Designing a minibinder against an ABM domain-containing protein

The target was an ABM domain-containing protein, or possibly one domain of it, and the binder was a helical miniprotein of 69 residues.

Target sequence: MILINVKYKVRPEFADTFLQEVSWFTEATRAEEGNIFFDWFRDPENANEYLLIEAFQDDADVAHVESEHFKRACDEMPKYLLETPEIINTKIPGKTEWDRMAEFRVEEN

Starting binder: SNYEPPPPEIIDRLVKLFDKYLKDFPEVTEEQKQEMKRIFREKLRNGQVGLYEVYAVFKQIIALVKGNQ

Co-folded model of the target and the binder:
Amino acid sequence: MILINVKYKVRPEFADTFLQEVSWFTEATRAEEGNIFFDWFRDPENANEYLLIEAFQDDADVAHVESEHFKRACDEMPKYLLETPEIINTKIPGKTEWDRMAEFRVEEN
Amino acid sequence: SNYEPPPPEIIDRLVKLFDKYLKDFPEVTEEQKQEMKRIFREKLRNGQVGLYEVYAVFKQIIALVKGNQ
């Protein structure tokens, strides 16, 4: 798994529309064969701050970077942003999915 | 602890991406394109290119080679 966490500070005028404005990027990335997930989360205390959590199969991040939607994102994303996003990119060889947190097991009715 | 360069086929794919990007720079000569791609291959082999930085690195290399003329 290539696991990537990206923090976005969106310009306040775009804060409520950002996910809609970039839906083309989200949808195209999720359609990649090697994408495992590509999920946006909004900070509950800072309405213009978003976290992107994304994962690709081993070696599938290259196909993501080669894509036309990634090139378009490089061209268009900065206009929505107050600063260059913070990123942590890590490799976890052989991992393909989320684990479950057994400590917080939820029982069925 | 074990740094390894990308496989040769991955390097070749990323160099092809750079070649495609250079089509937007018609003022760049063929000699300059070959130099730019050679520098990019070297950076890839040395681990000097994060995958999410490829377009920024393309711009840096273009400026470097054009600025040396």

The site lay mainly on the target's helical stretch from Asp61 to Asp75, which mixes hydrophobic and charged side chains, with strand residues such as Ile4 nearby. The binder faced it with helices 1 and 3. All structures and binding effects described here were computed, not measured.

1. Given Leu17→Glu, the mutant was expected to fall far short of the starting design. The binder's Leu17, in helix 1, had rested against the target's Glu66, and the mutant had no reliable bound structure. A carboxylate there probably both repelled Glu66 and removed useful nonpolar surface.

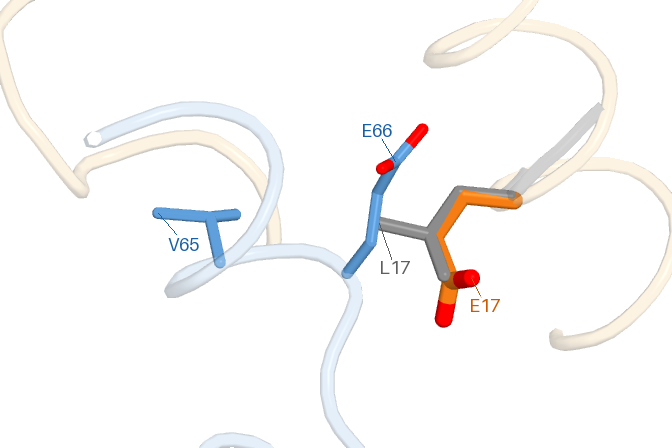
Leu17→Glu overlaid on the earlier pose near target Val65 and Glu66, with the old side chain gray, the new one orange and target residues blue. These views use one predicted model apiece and draw its polar contacts as dashes; the discussion ignores those that don't recur across predictions.

2. With Tyr52→Phe, the binder likely ranked above the starting design. In helix 3, Tyr52 had touched the target's Ile4, His64, Val65 and Phe70; phenylalanine kept these contacts and added Asp61. This largely hydrophobic patch may have suited a ring with no hydroxyl to bury. Phe52 was carried forward.

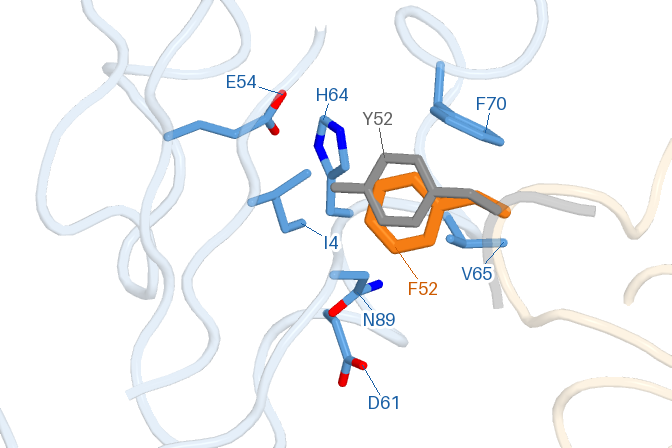
Tyr52→Phe among target Ile4, Asp61, His64, Val65 and Phe70.

3. Lys20→Glu, Gln48→Met, Phe52→Tyr and Tyr55→Phe were assessed together, and the predicted verdict was a large loss against the best design so far. No convincing complex emerged. The binder's Lys20 had formed a salt bridge with the target's Glu68, which glutamate would repel. The mutant also restored the hydroxyl at 52 and removed that of Tyr55, which had lain against the target's Phe70, Lys71 and Cys74. Loop residue Gln48 had no stable contact. No one substitution could be blamed.

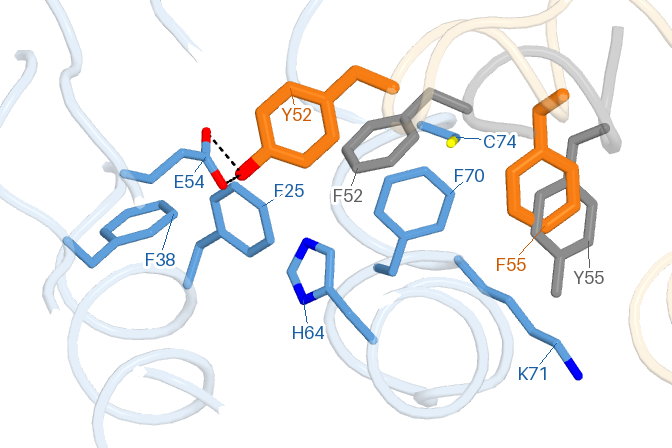
Phe52→Tyr and Tyr55→Phe near target His64, Phe70, Lys71 and Cys74.

4. In the mutant with Met36→Ala, Lys37→Met, Asn46→Gln and Gln48→Glu, predicted recognition of the target improved over the best design so far. These positions, in helix 2 and the following loop, made no lasting target contact before or after, so contacts did not explain the gain. All four substitutions were kept.

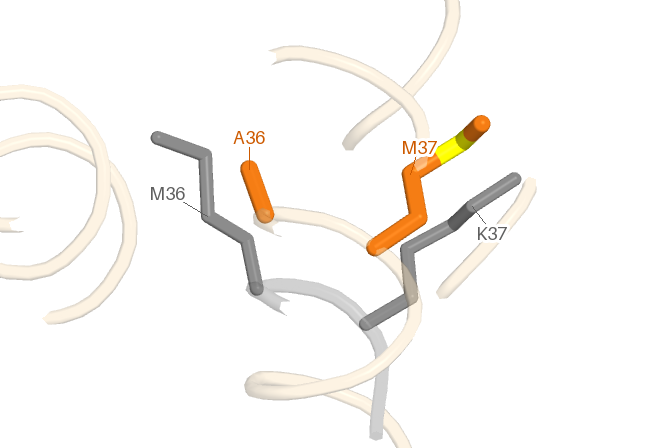
Met36→Ala and Lys37→Met, with no target residue close enough to draw.

5. Modelling of Tyr3→Asn, Thr29→Ser, Gln34→Lys and Tyr55→Phe placed the mutant far below the best design so far. The first three positions stayed out of steady contact. Phe55 still met the target's Phe70, Lys71 and Cys74, and the binder's Arg13 gained a contact with the target's Val62. The missing hydroxyl at 55 was a suspect, but this mutant did not isolate it.

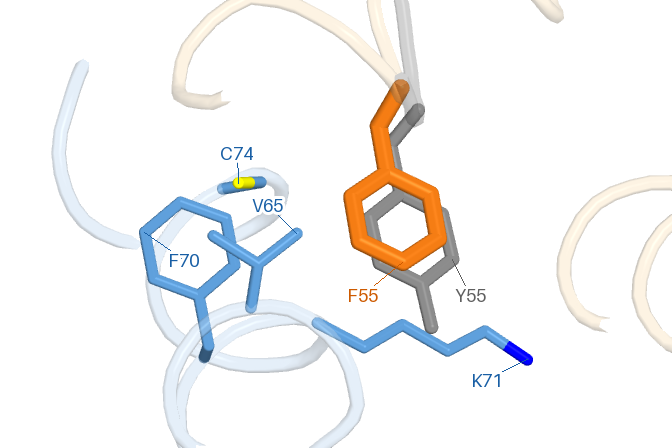
Tyr55→Phe beside target Val65, Phe70, Lys71 and Cys74.

6. Given Phe52→Leu, the mutant was expected to roughly equal the best design so far. Leucine kept the contacts with the target's Ile4 and Phe70 but lost Asp61 and Val65. Hydrophobic contact with Ile4 and Phe70 apparently mattered more than having a ring. Phe52 stayed.

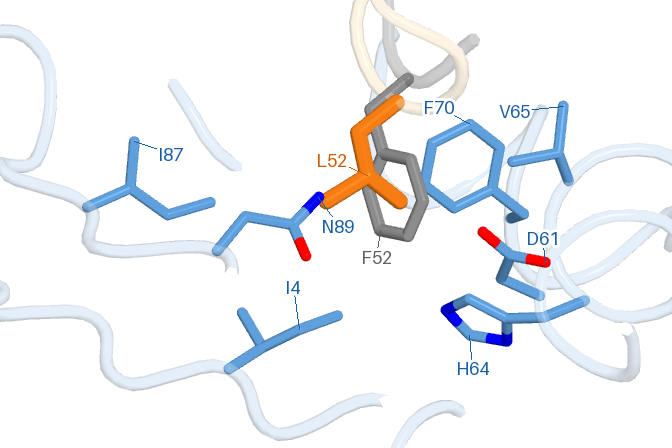
Phe52→Leu near target Ile4, Asp61, Val65 and Phe70.

7. With Ile10→Gln, Arg13→Asn, Asp24→Glu and Tyr55→Glu, the binder likely ranked far below the best design so far. Its position on the target became uncertain. In helix 1, Ile10 had touched the target's Val62, while Arg13 and Asp24 had formed salt bridges with Glu66 and Lys71. Glu24 preserved the charge, but Asn13 did not, and polar side chains at 10 and 55 plausibly suited Val62 and Phe70 poorly.

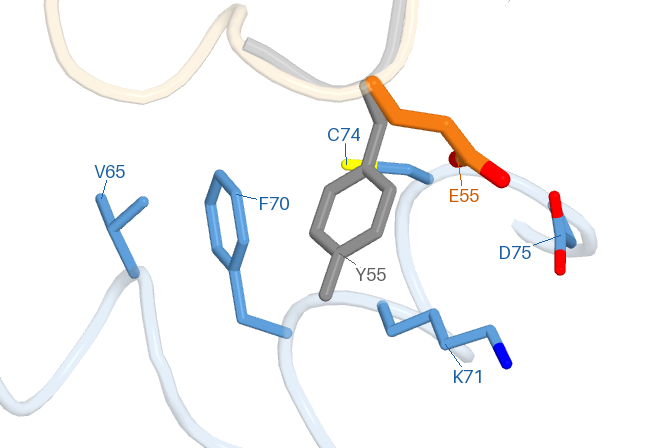
Tyr55→Glu overlaid on the earlier pose near target Phe70, Lys71, Cys74 and Asp75.

8. For Arg13→Leu, Asp24→Tyr, Leu51→Ala and Phe52→Arg, the computed verdict was a heavy loss against the best design so far. No dependable binding mode was found. The substitutions removed the charges that had paired with the target's Glu66 and Lys71, and shortened Leu51 in helix 3, which had covered the target's Asp61, Val62 and Val65. Arg52 also put a charge where Ile4 and Phe70 had met a nonpolar ring. Any of these could have contributed.

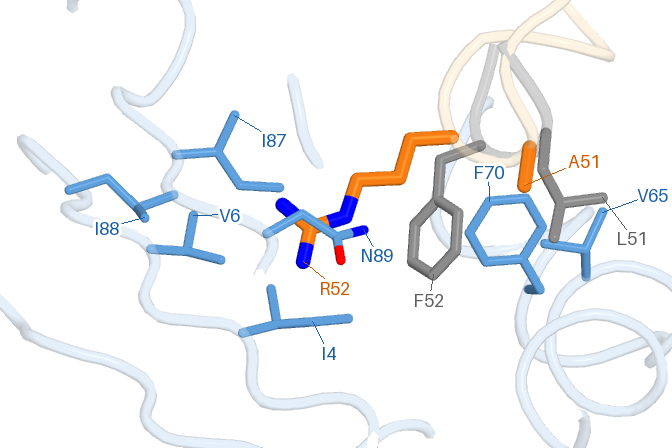
Phe52→Arg and Leu51→Ala overlaid on the earlier pose near target Ile4, Val65 and Phe70.

9. In the mutant with Arg13→Ala, Lys20→Glu, Leu51→Ile and Tyr55→Phe, modelled recognition was much poorer than in the best design so far. The complex could not be placed with confidence. Helix 1 had given up the positive partners of the target's Glu66 and Glu68, a plausible cost. The effects of branching at 51 and the lost hydroxyl at 55 could not be separated from it.

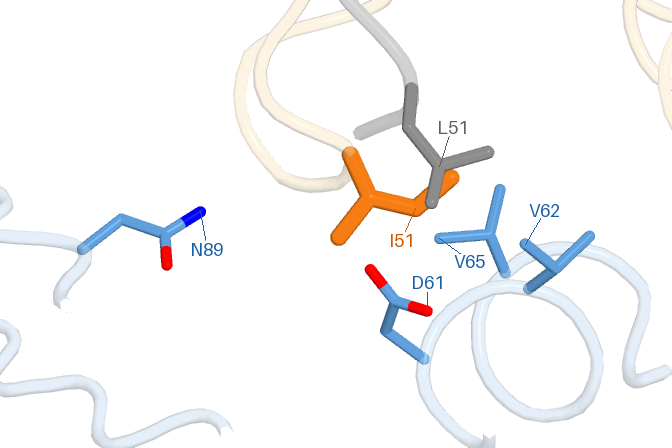
Leu51→Ile near target Asp61, Val62 and Val65.

10. The prediction for Tyr55→His placed it far below the best design so far, with no trustworthy bound arrangement. Histidine's smaller, more polar ring probably could not replace tyrosine against the target's Phe70, Lys71 and Cys74.

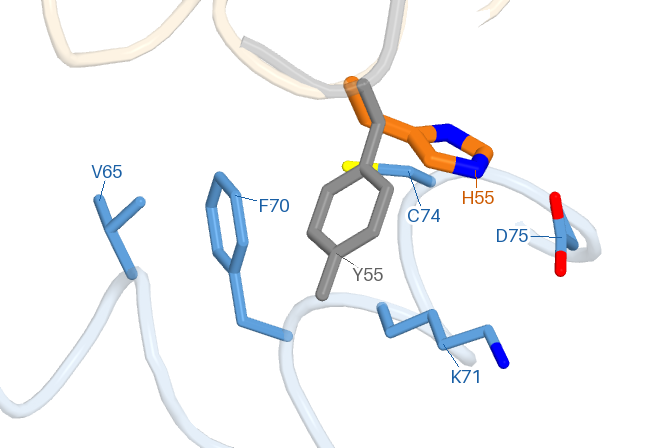
Tyr55→His overlaid on the earlier pose near target Phe70, Lys71 and Cys74.

11. Given Tyr55→Phe alone, the mutant was expected to fall far short of the best design so far. The ring still touched the target's Phe70, Lys71 and Cys74, so the contacts did not reveal why. The hydroxyl evidently mattered, perhaps through a polar interaction, and its removal could have accounted for much of the loss in mutants 3, 5 and 9. The same substitution had been predicted to help at position 52, showing how much the surroundings count.

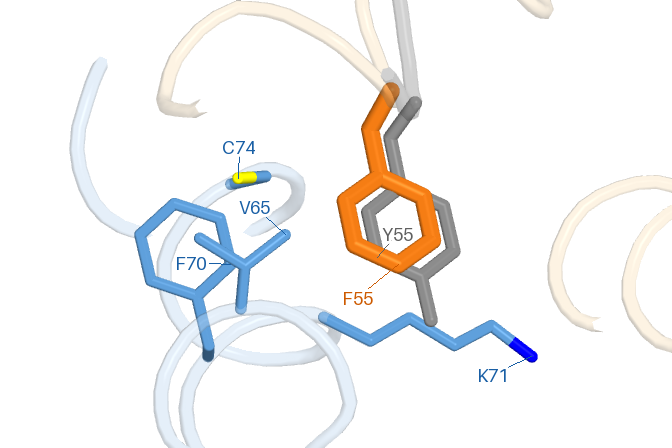
Tyr55→Phe beside target Val65, Phe70, Lys71 and Cys74.

12. With Arg13→Lys, Leu51→Phe, Tyr55→Glu and Lys59→Leu, the binder likely ranked far below the best design so far. No clear docking position remained. Lys13 kept a positive charge for the target's Glu66, but Leu59, in helix 3, could not replace lysine's salt bridge with Asp75. Phe51 added bulk by the target's Val62 and Val65, and losing Tyr55 may have been damaging enough alone.

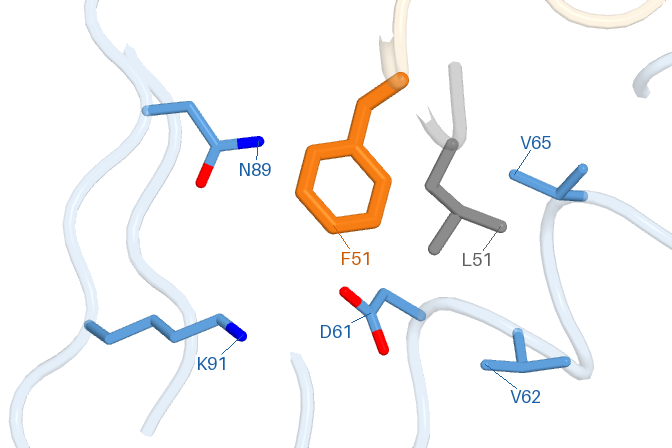
Leu51→Phe overlaid on the earlier pose near target Asp61, Val62 and Val65.

13. For Arg13→Met, Leu17→Phe, Leu51→Glu and Tyr55→Phe, the predicted verdict was a large loss against the best design so far. The bound structure was unreliable. Met13 could not pair with the target's Glu66, Phe17 brought a larger group beside it, and Glu51 put an acid near the target's Asp61. Since Phe55 alone had fared so poorly, little could be concluded about the others.

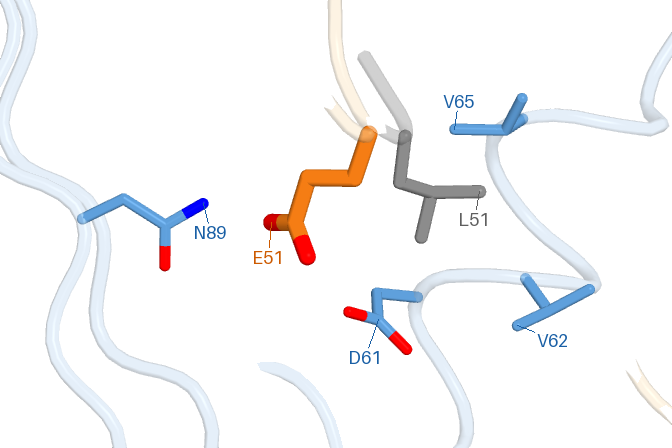
Leu51→Glu overlaid on the earlier pose near target Asp61, Val62 and Val65.

14. In the Arg45→Glu mutant, predicted recognition was about equal to that of the best design so far. Neither side chain at this helix 2 position steadily touched the target, which probably explained why a charge reversal was tolerated. It was not adopted at this step.

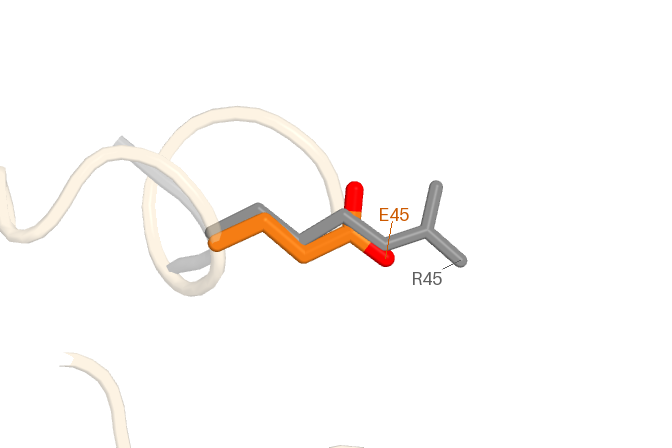
Arg45→Glu, with no target residue close enough to draw.

15. Modelling of Ile10→Phe placed it far below the best design so far. Isoleucine had sat against the target's Val62, whereas the mutant yielded no credible complex. Both side chains are hydrophobic, so the ring's size or shape was the likely problem.

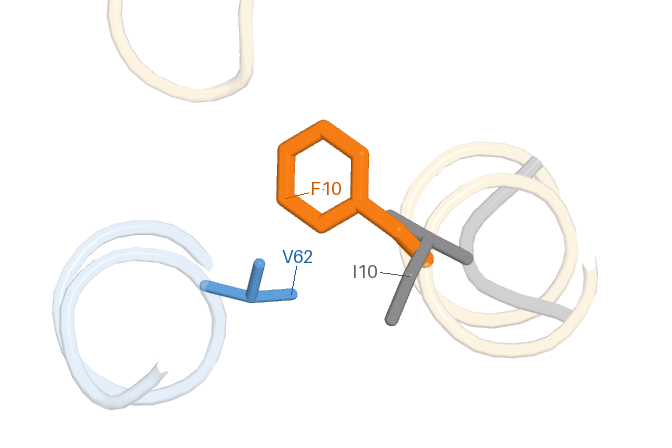
Ile10→Phe overlaid on the earlier pose beside target Val62.

16. Given Arg13→Ser, Lys20→Gln, Leu51→Phe and Val54→Ala, the mutant was expected to fall far short of the best design so far. It settled into no well-supported position. Neutral residues could not keep the salt bridges to the target's Glu66 and Glu68, and Phe51 might have crowded Val62 and Val65. The binder's Val54 had only grazed Val65. Tyr55 was intact here, so it was not sufficient by itself.

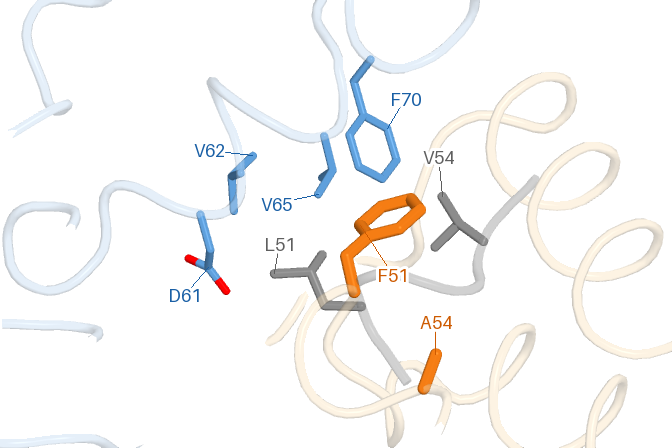
Leu51→Phe and Val54→Ala near target Asp61, Val62, Val65 and Phe70.

17. With Leu14→Met, Gln34→Glu, Arg45→Glu and Phe58→Met, the binder likely ranked above the best design so far. Leu14, in helix 1, had made no stable contact, but the longer, flexible methionine reached the target's Val65 and Glu66. Meanwhile the binder's Leu51 lost its contacts with Asp61, Val62 and Val65. Positions 34, 45 and 58 remained out of steady contact. Met14 offered a plausible explanation, but was never tested alone. All four substitutions were kept.

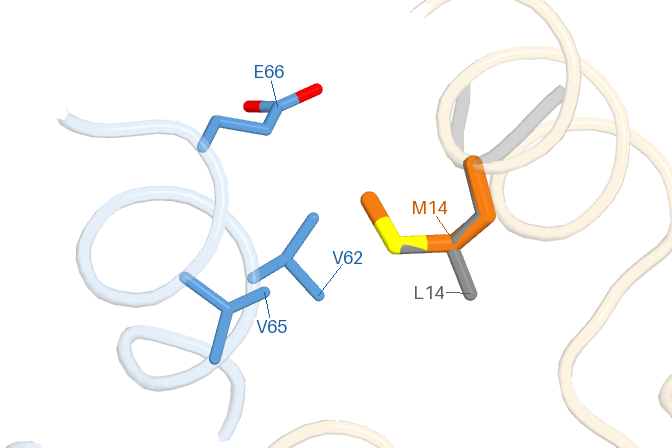
Leu14→Met near target Val62, Val65 and Glu66.

Mutant 17, which also carried the substitutions of mutants 2 and 4, was the best overall. It was predicted to bind far better than the start, with a confidently modelled interface.

Final binder: SNYEPPPPEIIDRMVKLFDKYLKDFPEVTEEQKEEAMRIFREKLEQGEVGLFEVYAVMKQIIALVKGNQ

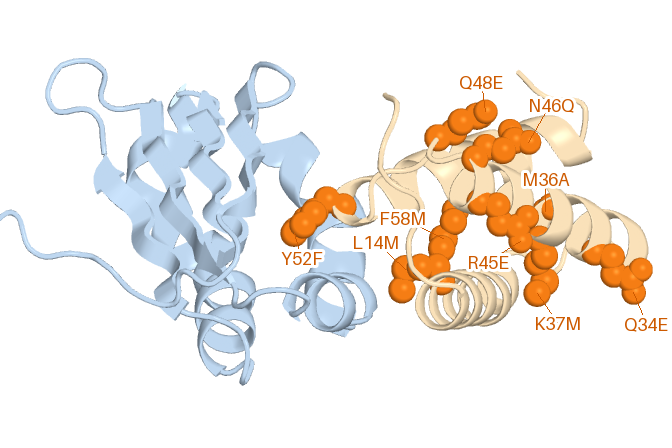
The final complex, with the target pale blue, the binder pale orange and side chains that differ from the start shown as orange spheres.

For this target, the predictions favored a hydrophobic center bordered by complementary charges. On helix 3, they favored tyrosine at binder position 55, against the target's Phe70, Lys71 and Cys74, and phenylalanine or leucine at 52, against Ile4 and Phe70. On helix 1, they favored Ile10 by the target's Val62 and Leu17 by Glu66. The best design also had Met14 by Val65 and Glu66, and the unvaried Tyr21 by Lys71.

Its salt bridges joined the binder's Arg13, Lys20, Asp24 and Lys59 to the target's Glu66, Glu68, Lys71 and Asp75, respectively. Keeping those charges looked prudent, although none was tested alone. Leu51 was likewise changed only in combinations, and it ended outside the interface. The substitutions most clearly disfavored by the predictions were glutamate at 17, phenylalanine at 10, and phenylalanine or histidine at 55.